Fitting a minibinder to a heptosyltransferase

How can a small helical protein cover a surface that mixes oily side chains with charged groups and exposed loop backbone? Burying the oily parts is favorable, but any polar group that loses its water needs a new partner. This is the problem posed by our site on ADP-heptose:LPS heptosyltransferase from Flavobacteriaceae.

Target sequence: MVSGENFQQLKTTHQRYADVFNKLGYNLDLSNPTFPERAVLSTEMQVFLGHNFKKIIGIAPFAAHAGKMYPLNLMKQVIEALSKDYQIVLFGGGKQEIEALTAIENSFDNVVNAAGKLNLNEELDLISNLDGMLAMDSGNAHMAAMMGVKTITIWGVTHPFAGFAPFNQPNDYALVANKDEFPEIPTSIFGNKYPENYKEAAGSITPETVVRKVTEVF

Starting binder, 69 residues: MDPFDRLFRILRRLAKHKDPEVRERIYKSVEAVFIILAENSDDPDDGETYDEKIFALMPVLSQLVNKLD

The structures and binding effects here are model predictions, and experiments might show something different. Each trial mutates the running best, initially the starting binder, and is compared with it.

Trial 1. Binder D45, in a loop, grazes target K193, and binder M58, in helix 3, grazes target M146. Say we introduce D45→S/M58→W. Gain, loss, or no real change in binding?

Prediction: Loss. The variant cannot be placed reliably on the target. Tryptophan may be too bulky here, but the slight original contacts do not tell us which mutation is responsible.

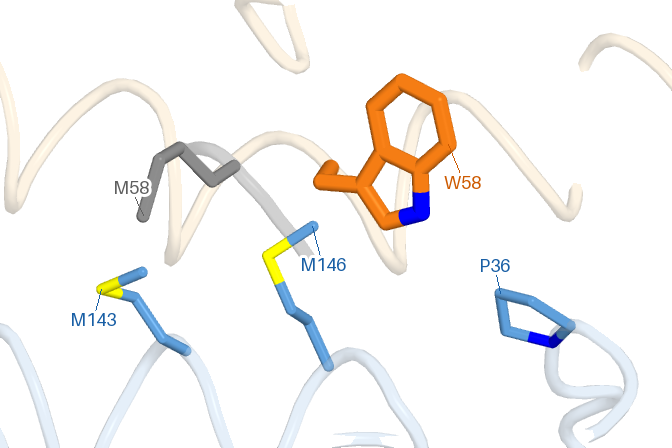
M58→W beside target P36, M143 and M146, with the old side chain gray, the new one orange and target residues blue, as in all close-ups. Only one of the repeated predictions is pictured each time, with dashes for its possible hydrogen bonds; a bond that most other predictions lack is treated as absent in the text.

Trial 2. In binder helix 3, K53 brushes target Y17, and F55 rests on target S138, G139 and H142. Binder Q63 lies against target L30, P33 and F167 and hydrogen-bonds to the T34 backbone. Compare K53→V/F55→H/Q63→M with the running best: which binds more tightly?

Prediction: The running best. The variant's position is uncertain. Methionine cannot reproduce glutamine's hydrogen bond, which is one possible cost among these mutations.

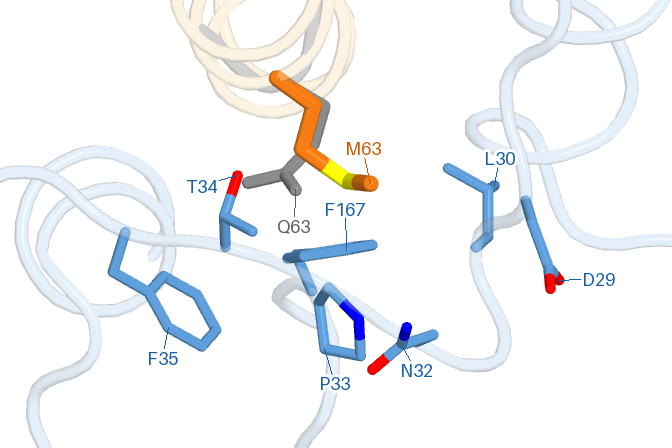
Q63→M near target L30, P33, T34 and F167.

Trial 3. The binder's terminal M1 touches target L120, while its L64, in helix 3, sits against target F21, Y26 and L28. Does M1→R/L64→M bind more tightly or more loosely than the running best?

Prediction: Neither; it binds about as well, so the mutations are dropped. Binder R1 only skims target N119 and L120. M64 keeps leucine's partners, as one might expect of a flexible, similarly sized hydrophobic residue.

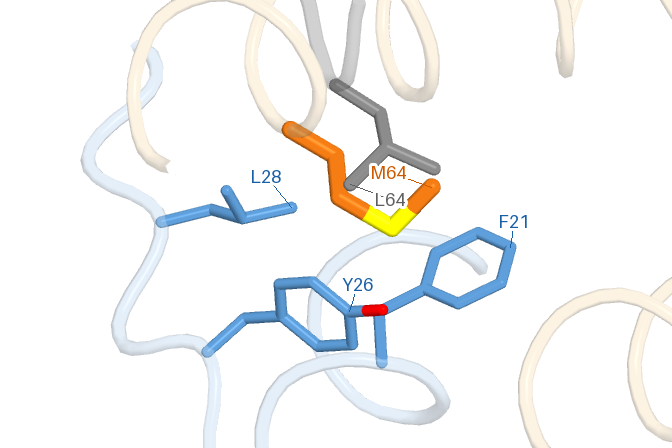
L64→M against target F21, Y26 and L28.

Trial 4. Near the end of binder helix 3, N66 hydrogen-bonds to target T34, including its backbone, and K67 lightly touches target N27, L28 and D29. Say we make N66→R/K67→H. Gain, loss, or no real change?

Prediction: Gain, and both mutations carry forward. Binder R66 still bonds to target T34, adds a hydrogen bond to the F35 backbone, and lies along T34, F35 and P36. Binder H67 makes only glancing contacts. Arginine's reach and hydrogen-bond donors seem well suited to this loop, although it is not tested alone.

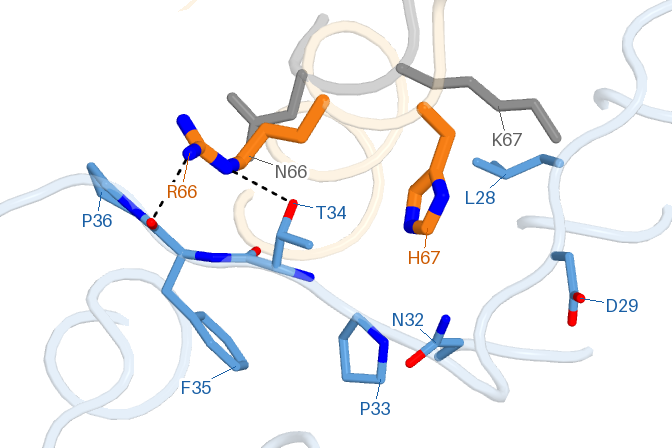
N66→R/K67→H beside target L28, D29, T34, F35 and P36.

Trial 5. Binder D46, early in helix 3, contacts target S188, I189 and F190 and hydrogen-bonds to the I189 backbone. Binder K53 just reaches target Y17. Between D46→L/K53→M and the running best, which binds more tightly?

Prediction: The running best, by a wide margin. No dependable arrangement emerges for the variant. Both mutations replace a charge with a hydrophobic group, and leucine may fit poorly against the loop backbone, but their effects cannot be separated.

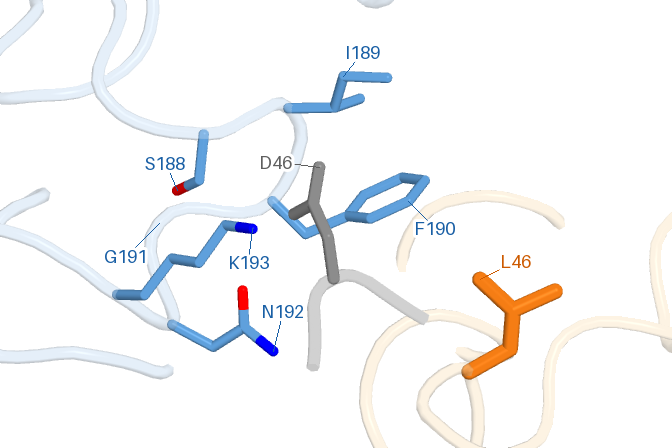
D46→L laid onto the earlier design's pose, near target S188, I189 and F190.

Trial 6. Binder K53 sits at the edge of target Y17, and binder L64 now contacts target F21 and Y26. Would K53→S/L64→M bind more tightly or more loosely than the running best?

Prediction: More loosely. This is despite a hydrogen bond from the binder backbone at S53 to target Y17, and M64 also reaching target L28. Binder helix 2 loses contacts with target V20, L24 and Y26. Since L64→M appeared harmless in trial 3, suspicion falls on K53→S, though the background differs.

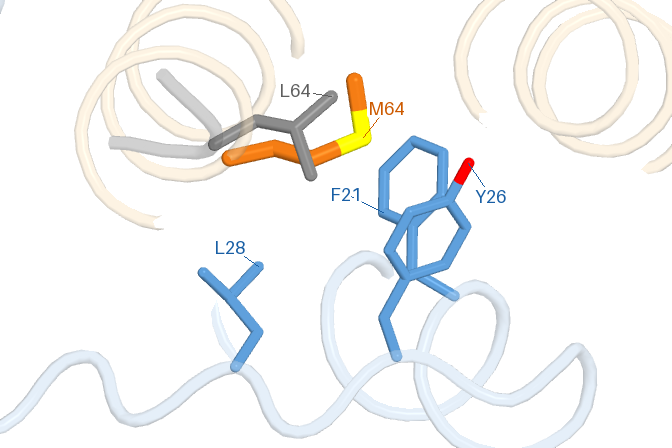
L64→M next to target F21, Y26 and L28.

Trial 7. Binder V60, in the middle of helix 3, nestles among target H14, Y17 and F21, while binder K53 grazes Y17. Suppose we build K53→Y/V60→N. Gain, loss, or no real change?

Prediction: A large loss, with no trustworthy binding position. Burying asparagine's polar amide among these rings is probably costly, and the tyrosine may contribute too.

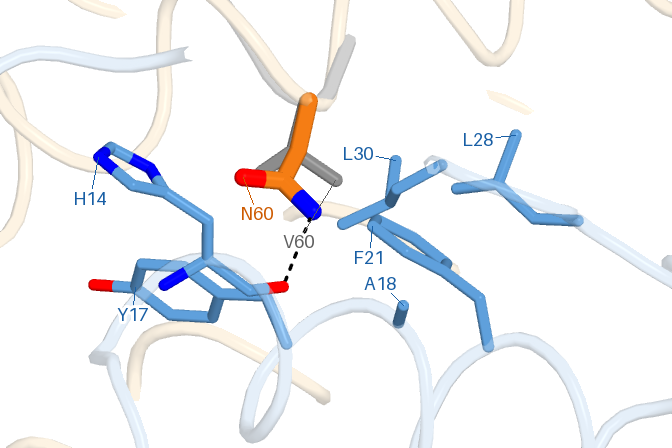
V60→N among target H14, Y17, A18 and F21.

Trial 8. Binder F55 covers target G139, H142 and M143. Binder L64 meets target F21 and Y26, and binder H67 skims target L28, D29 and N32. Compare F55→N/L64→F/H67→Q with the running best: which binds more tightly?

Prediction: The variant, which becomes the running best. Binder F64 spans target F21, Y26 and L28, binder Q67 hydrogen-bonds to the target's D29 backbone, and binder N55 retains only target H142. An aromatic ring may fill the hydrophobic patch better than leucine, but the credit belongs to the set.

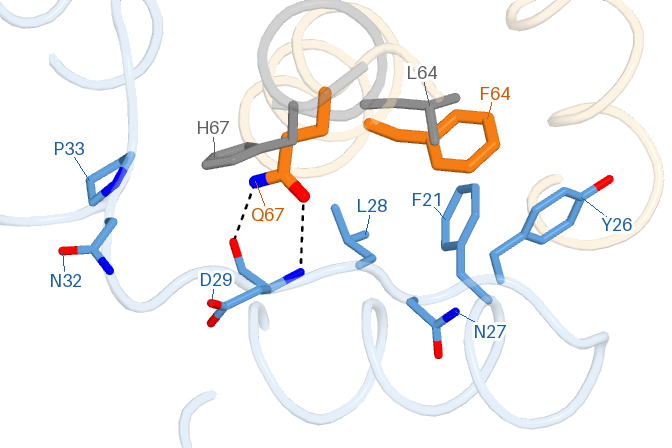
L64→F/H67→Q with target F21, Y26, L28 and D29.

Trial 9. Binder N55 leans on target H142, and binder F64 on target F21, Y26 and L28. Does N55→K/F64→I tighten or loosen binding?

Prediction: It loosens binding greatly. Both new residues keep the same partners, yet the binder shifts and loses contacts with target L24, Y26 and L120. Branched isoleucine may fill the space differently, or lysine's charge may be unwelcome. Having the same neighbors does not guarantee the same fit.

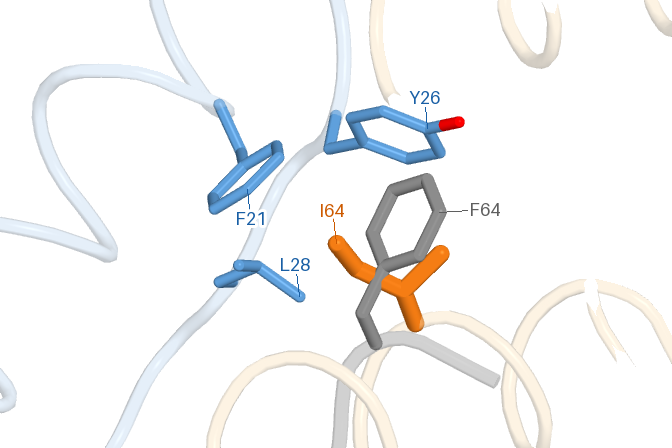
F64→I against target F21, Y26 and L28.

Trial 10. In binder helix 3, S62 touches target M146, and Q67 bonds to the backbone of target D29. Say we introduce S62→V/Q67→S. Gain, loss, or no real change?

Prediction: No real change, and the running best stays. Binder V62 adds contact with target P36, while the shorter S67 gives up the D29 bond. The effects may cancel, or both may be small.

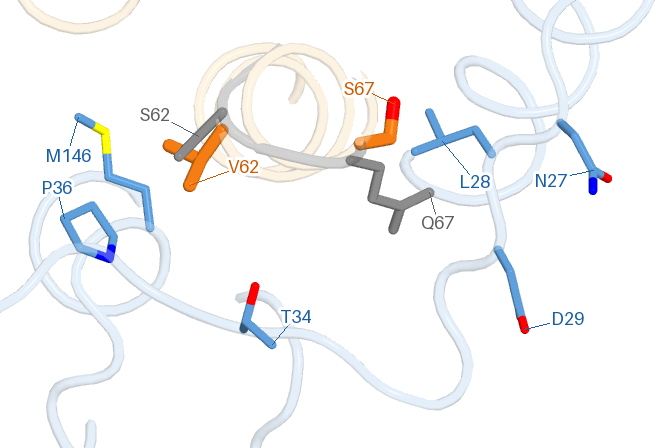
S62→V/Q67→S near target L28, D29, P36 and M146.

Trial 11. Binder R13, in helix 1, hydrogen-bonds to target N121, lies on L124 and forms a salt bridge with D125. Binder K53 brushes target Y17. Set R13→P/K53→L beside the running best: which binds more tightly?

Prediction: The running best, by far. Binder P13 has no lasting target contact, although L53 touches target F164 and bonds through its backbone to Y17. Proline removes arginine's interactions and can disrupt a helix, making it a likely contributor.

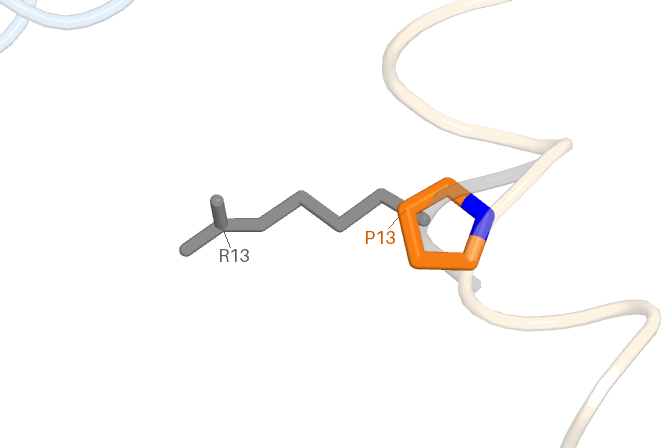
R13→P, with the old binder laid onto the new pose and no target residue close enough to draw.

Trial 12. Binder R6, in helix 1, contacts target M143. In helix 3, binder E48 contacts target F190, and binder F64 covers target F21, Y26 and L28. Is binding tighter or looser with R6→P/E48→P/F64→H?

Prediction: Much looser, and the complex has no reliable geometry. The prolines could distort their helices, while histidine brings polarity into a hydrophobic patch. Any of these might be the cause.

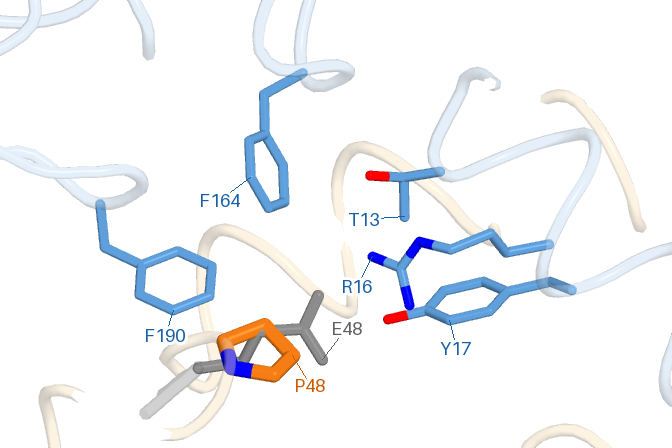
E48→P laid onto the earlier design's pose, near target Y17, F164 and F190.

Trial 13. Binder I36, in helix 2, rests on target Y17 and V20. Binder D46 touches target I189 and bonds to its backbone. Say we make I36→V/D46→G. Gain, loss, or no real change?

Prediction: No real change, so neither mutation is kept. Binder V36 holds both partners, and G46 merely grazes target F190. The aspartate's bond appears dispensable, which suggests that trial 5 suffered from leucine itself or from K53→M.

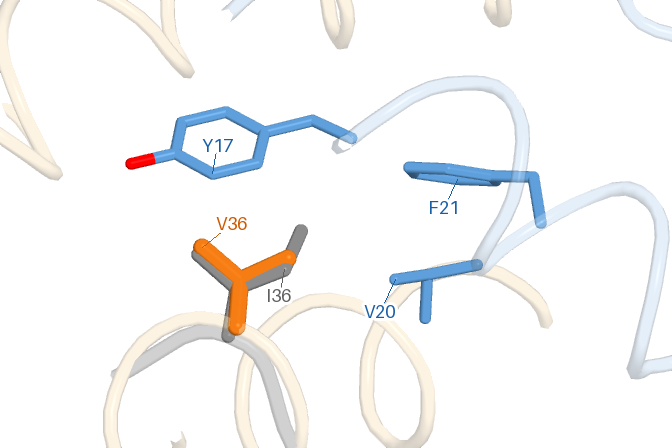
I36→V beside target Y17, V20 and F21.

Trial 14. Binder I36 contacts target Y17 and V20, and binder Q67 bonds to the target's D29 backbone. Which binds more tightly, I36→V/Q67→S or the running best?

Prediction: Neither; they look equivalent, and the running best stands. Binder V36 keeps only target V20, and S67 again loses the D29 bond. Together with trial 10, this suggests that the bond contributes little.

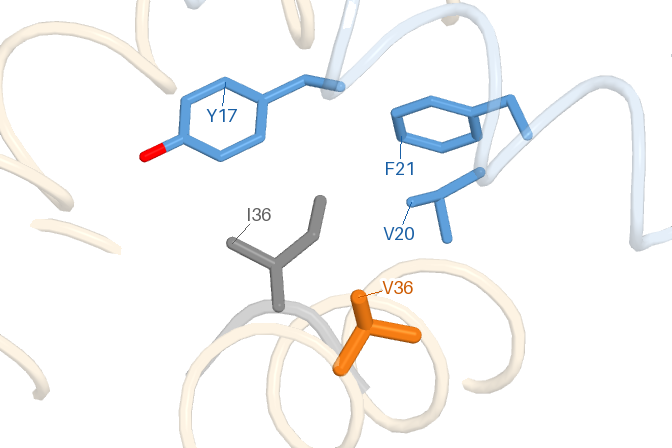
I36→V near target Y17, V20 and F21.

Trial 15. Binder S29, in helix 2, lies against target F21, while binder N40, in a loop, has no stable target contact. Will S29→A/N40→E bind more tightly or more loosely than the running best?

Prediction: More tightly, and both mutations carry forward. Binder A29 stays on target F21, E40 remains out of contact, and binder E31 gains a hydrogen bond to target Y26. Alanine favors helices and suits an aromatic neighbor, but the contacts alone do not establish the cause.

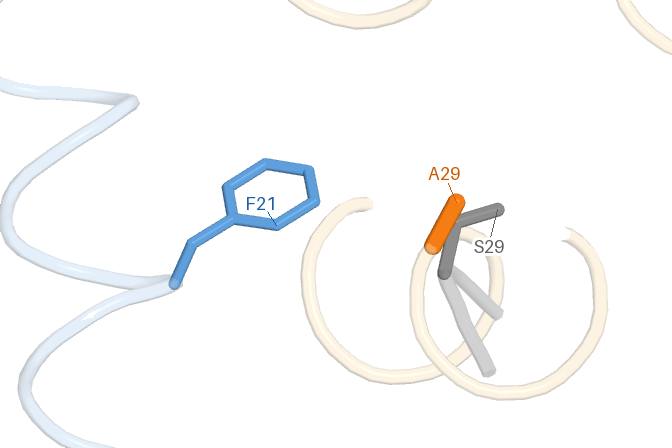
S29→A against target F21.

Trial 16. In binder helix 3, E48 now makes no persistent target contact, and E52 rests on target F190. Suppose we introduce E48→Y/E52→R. Gain, loss, or no real change?

Prediction: Loss. Binder Y48 finds no partner. Binder R52 forms a salt bridge with target D137, bonds to the I189 backbone and touches F164 and F190, but it also approaches the positive K68. That repulsion may outweigh the additions, and binder E31 loses its bond to target Y26 as well.

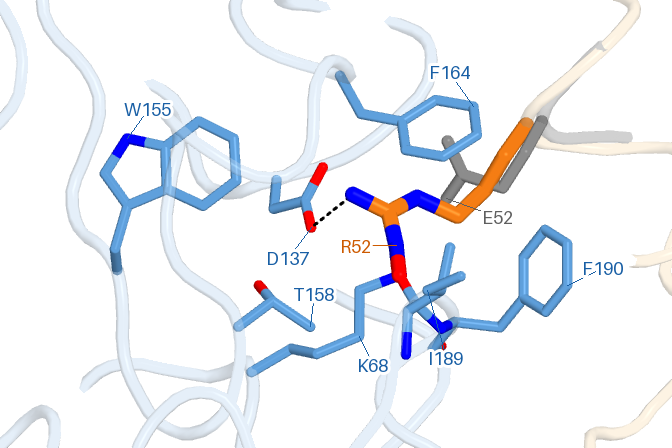
E52→R among target K68, D137, F164, I189 and F190.

Trial 17. In binder helix 1, R9 touches target L120, and R13 engages target N121, L124 and D125. Binder E48 has no regular partner. Compare R9→E/R13→Y/E48→D with the running best: which binds more tightly?

Prediction: Neither, so the mutations are left behind. Binder E9 still touches target L120, and D48 stays free. Binder Y13 hydrogen-bonds to target D125 and lies against N121, L124 and M147, so its ring and hydroxyl may make up for the lost salt bridge.

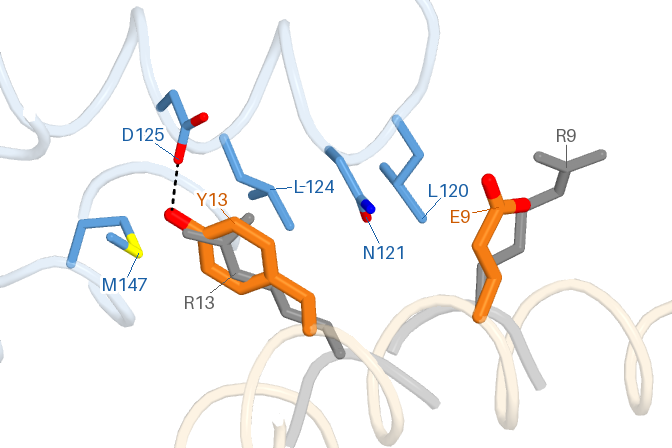
R13→Y/R9→E beside target L120, N121, L124, D125 and M147.

The best design overall comes from trial 15 and carries S29→A/N40→E/F55→N/L64→F/N66→R/K67→Q. It is predicted to bind far better than the start, with a confidently modelled interface.

Final binder: MDPFDRLFRILRRLAKHKDPEVRERIYKAVEAVFIILAEESDDPDDGETYDEKINALMPVLSQFVRQLD

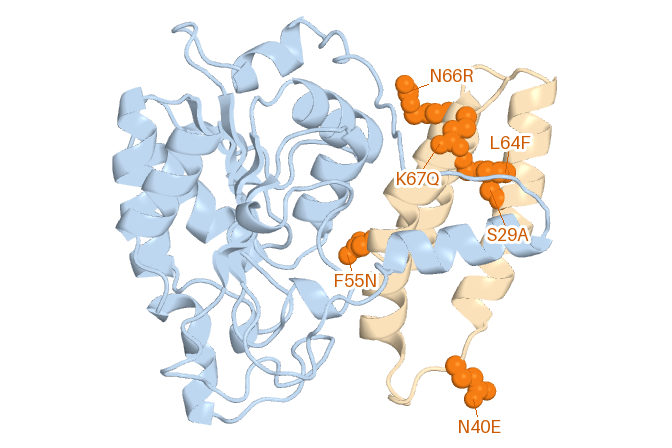
The final complex, with the target pale blue, the binder pale orange and side chains that differ from the start shown as orange spheres.

What does this target want? The predictions favor hydrophobic cover for target Y17, V20, F21, Y26 and L28. The binder supplies it with small alanines at 29, 32 and 56, aliphatic residues at 35, 36, 57 and 60, and phenylalanine at 64. Around this core they favor side chains that can both pack and hydrogen-bond: binder Q63 and R66 along the target's T34 loop, and arginine or tyrosine at binder 13 facing target D125. Neutral asparagine is accommodated at binder 55, and positions 9, 46 and 67 allow some variation.

The predictions argue against prolines within the binder's helices, polar residues at 60 or 64, tryptophan at 58, and positive charge at 52 near target K68. Every trial replacing binder K53 also fares worse, despite its slight contact, so lysine is the cautious choice there. Because the mutations come in groups, these preferences remain inferences about the individual positions.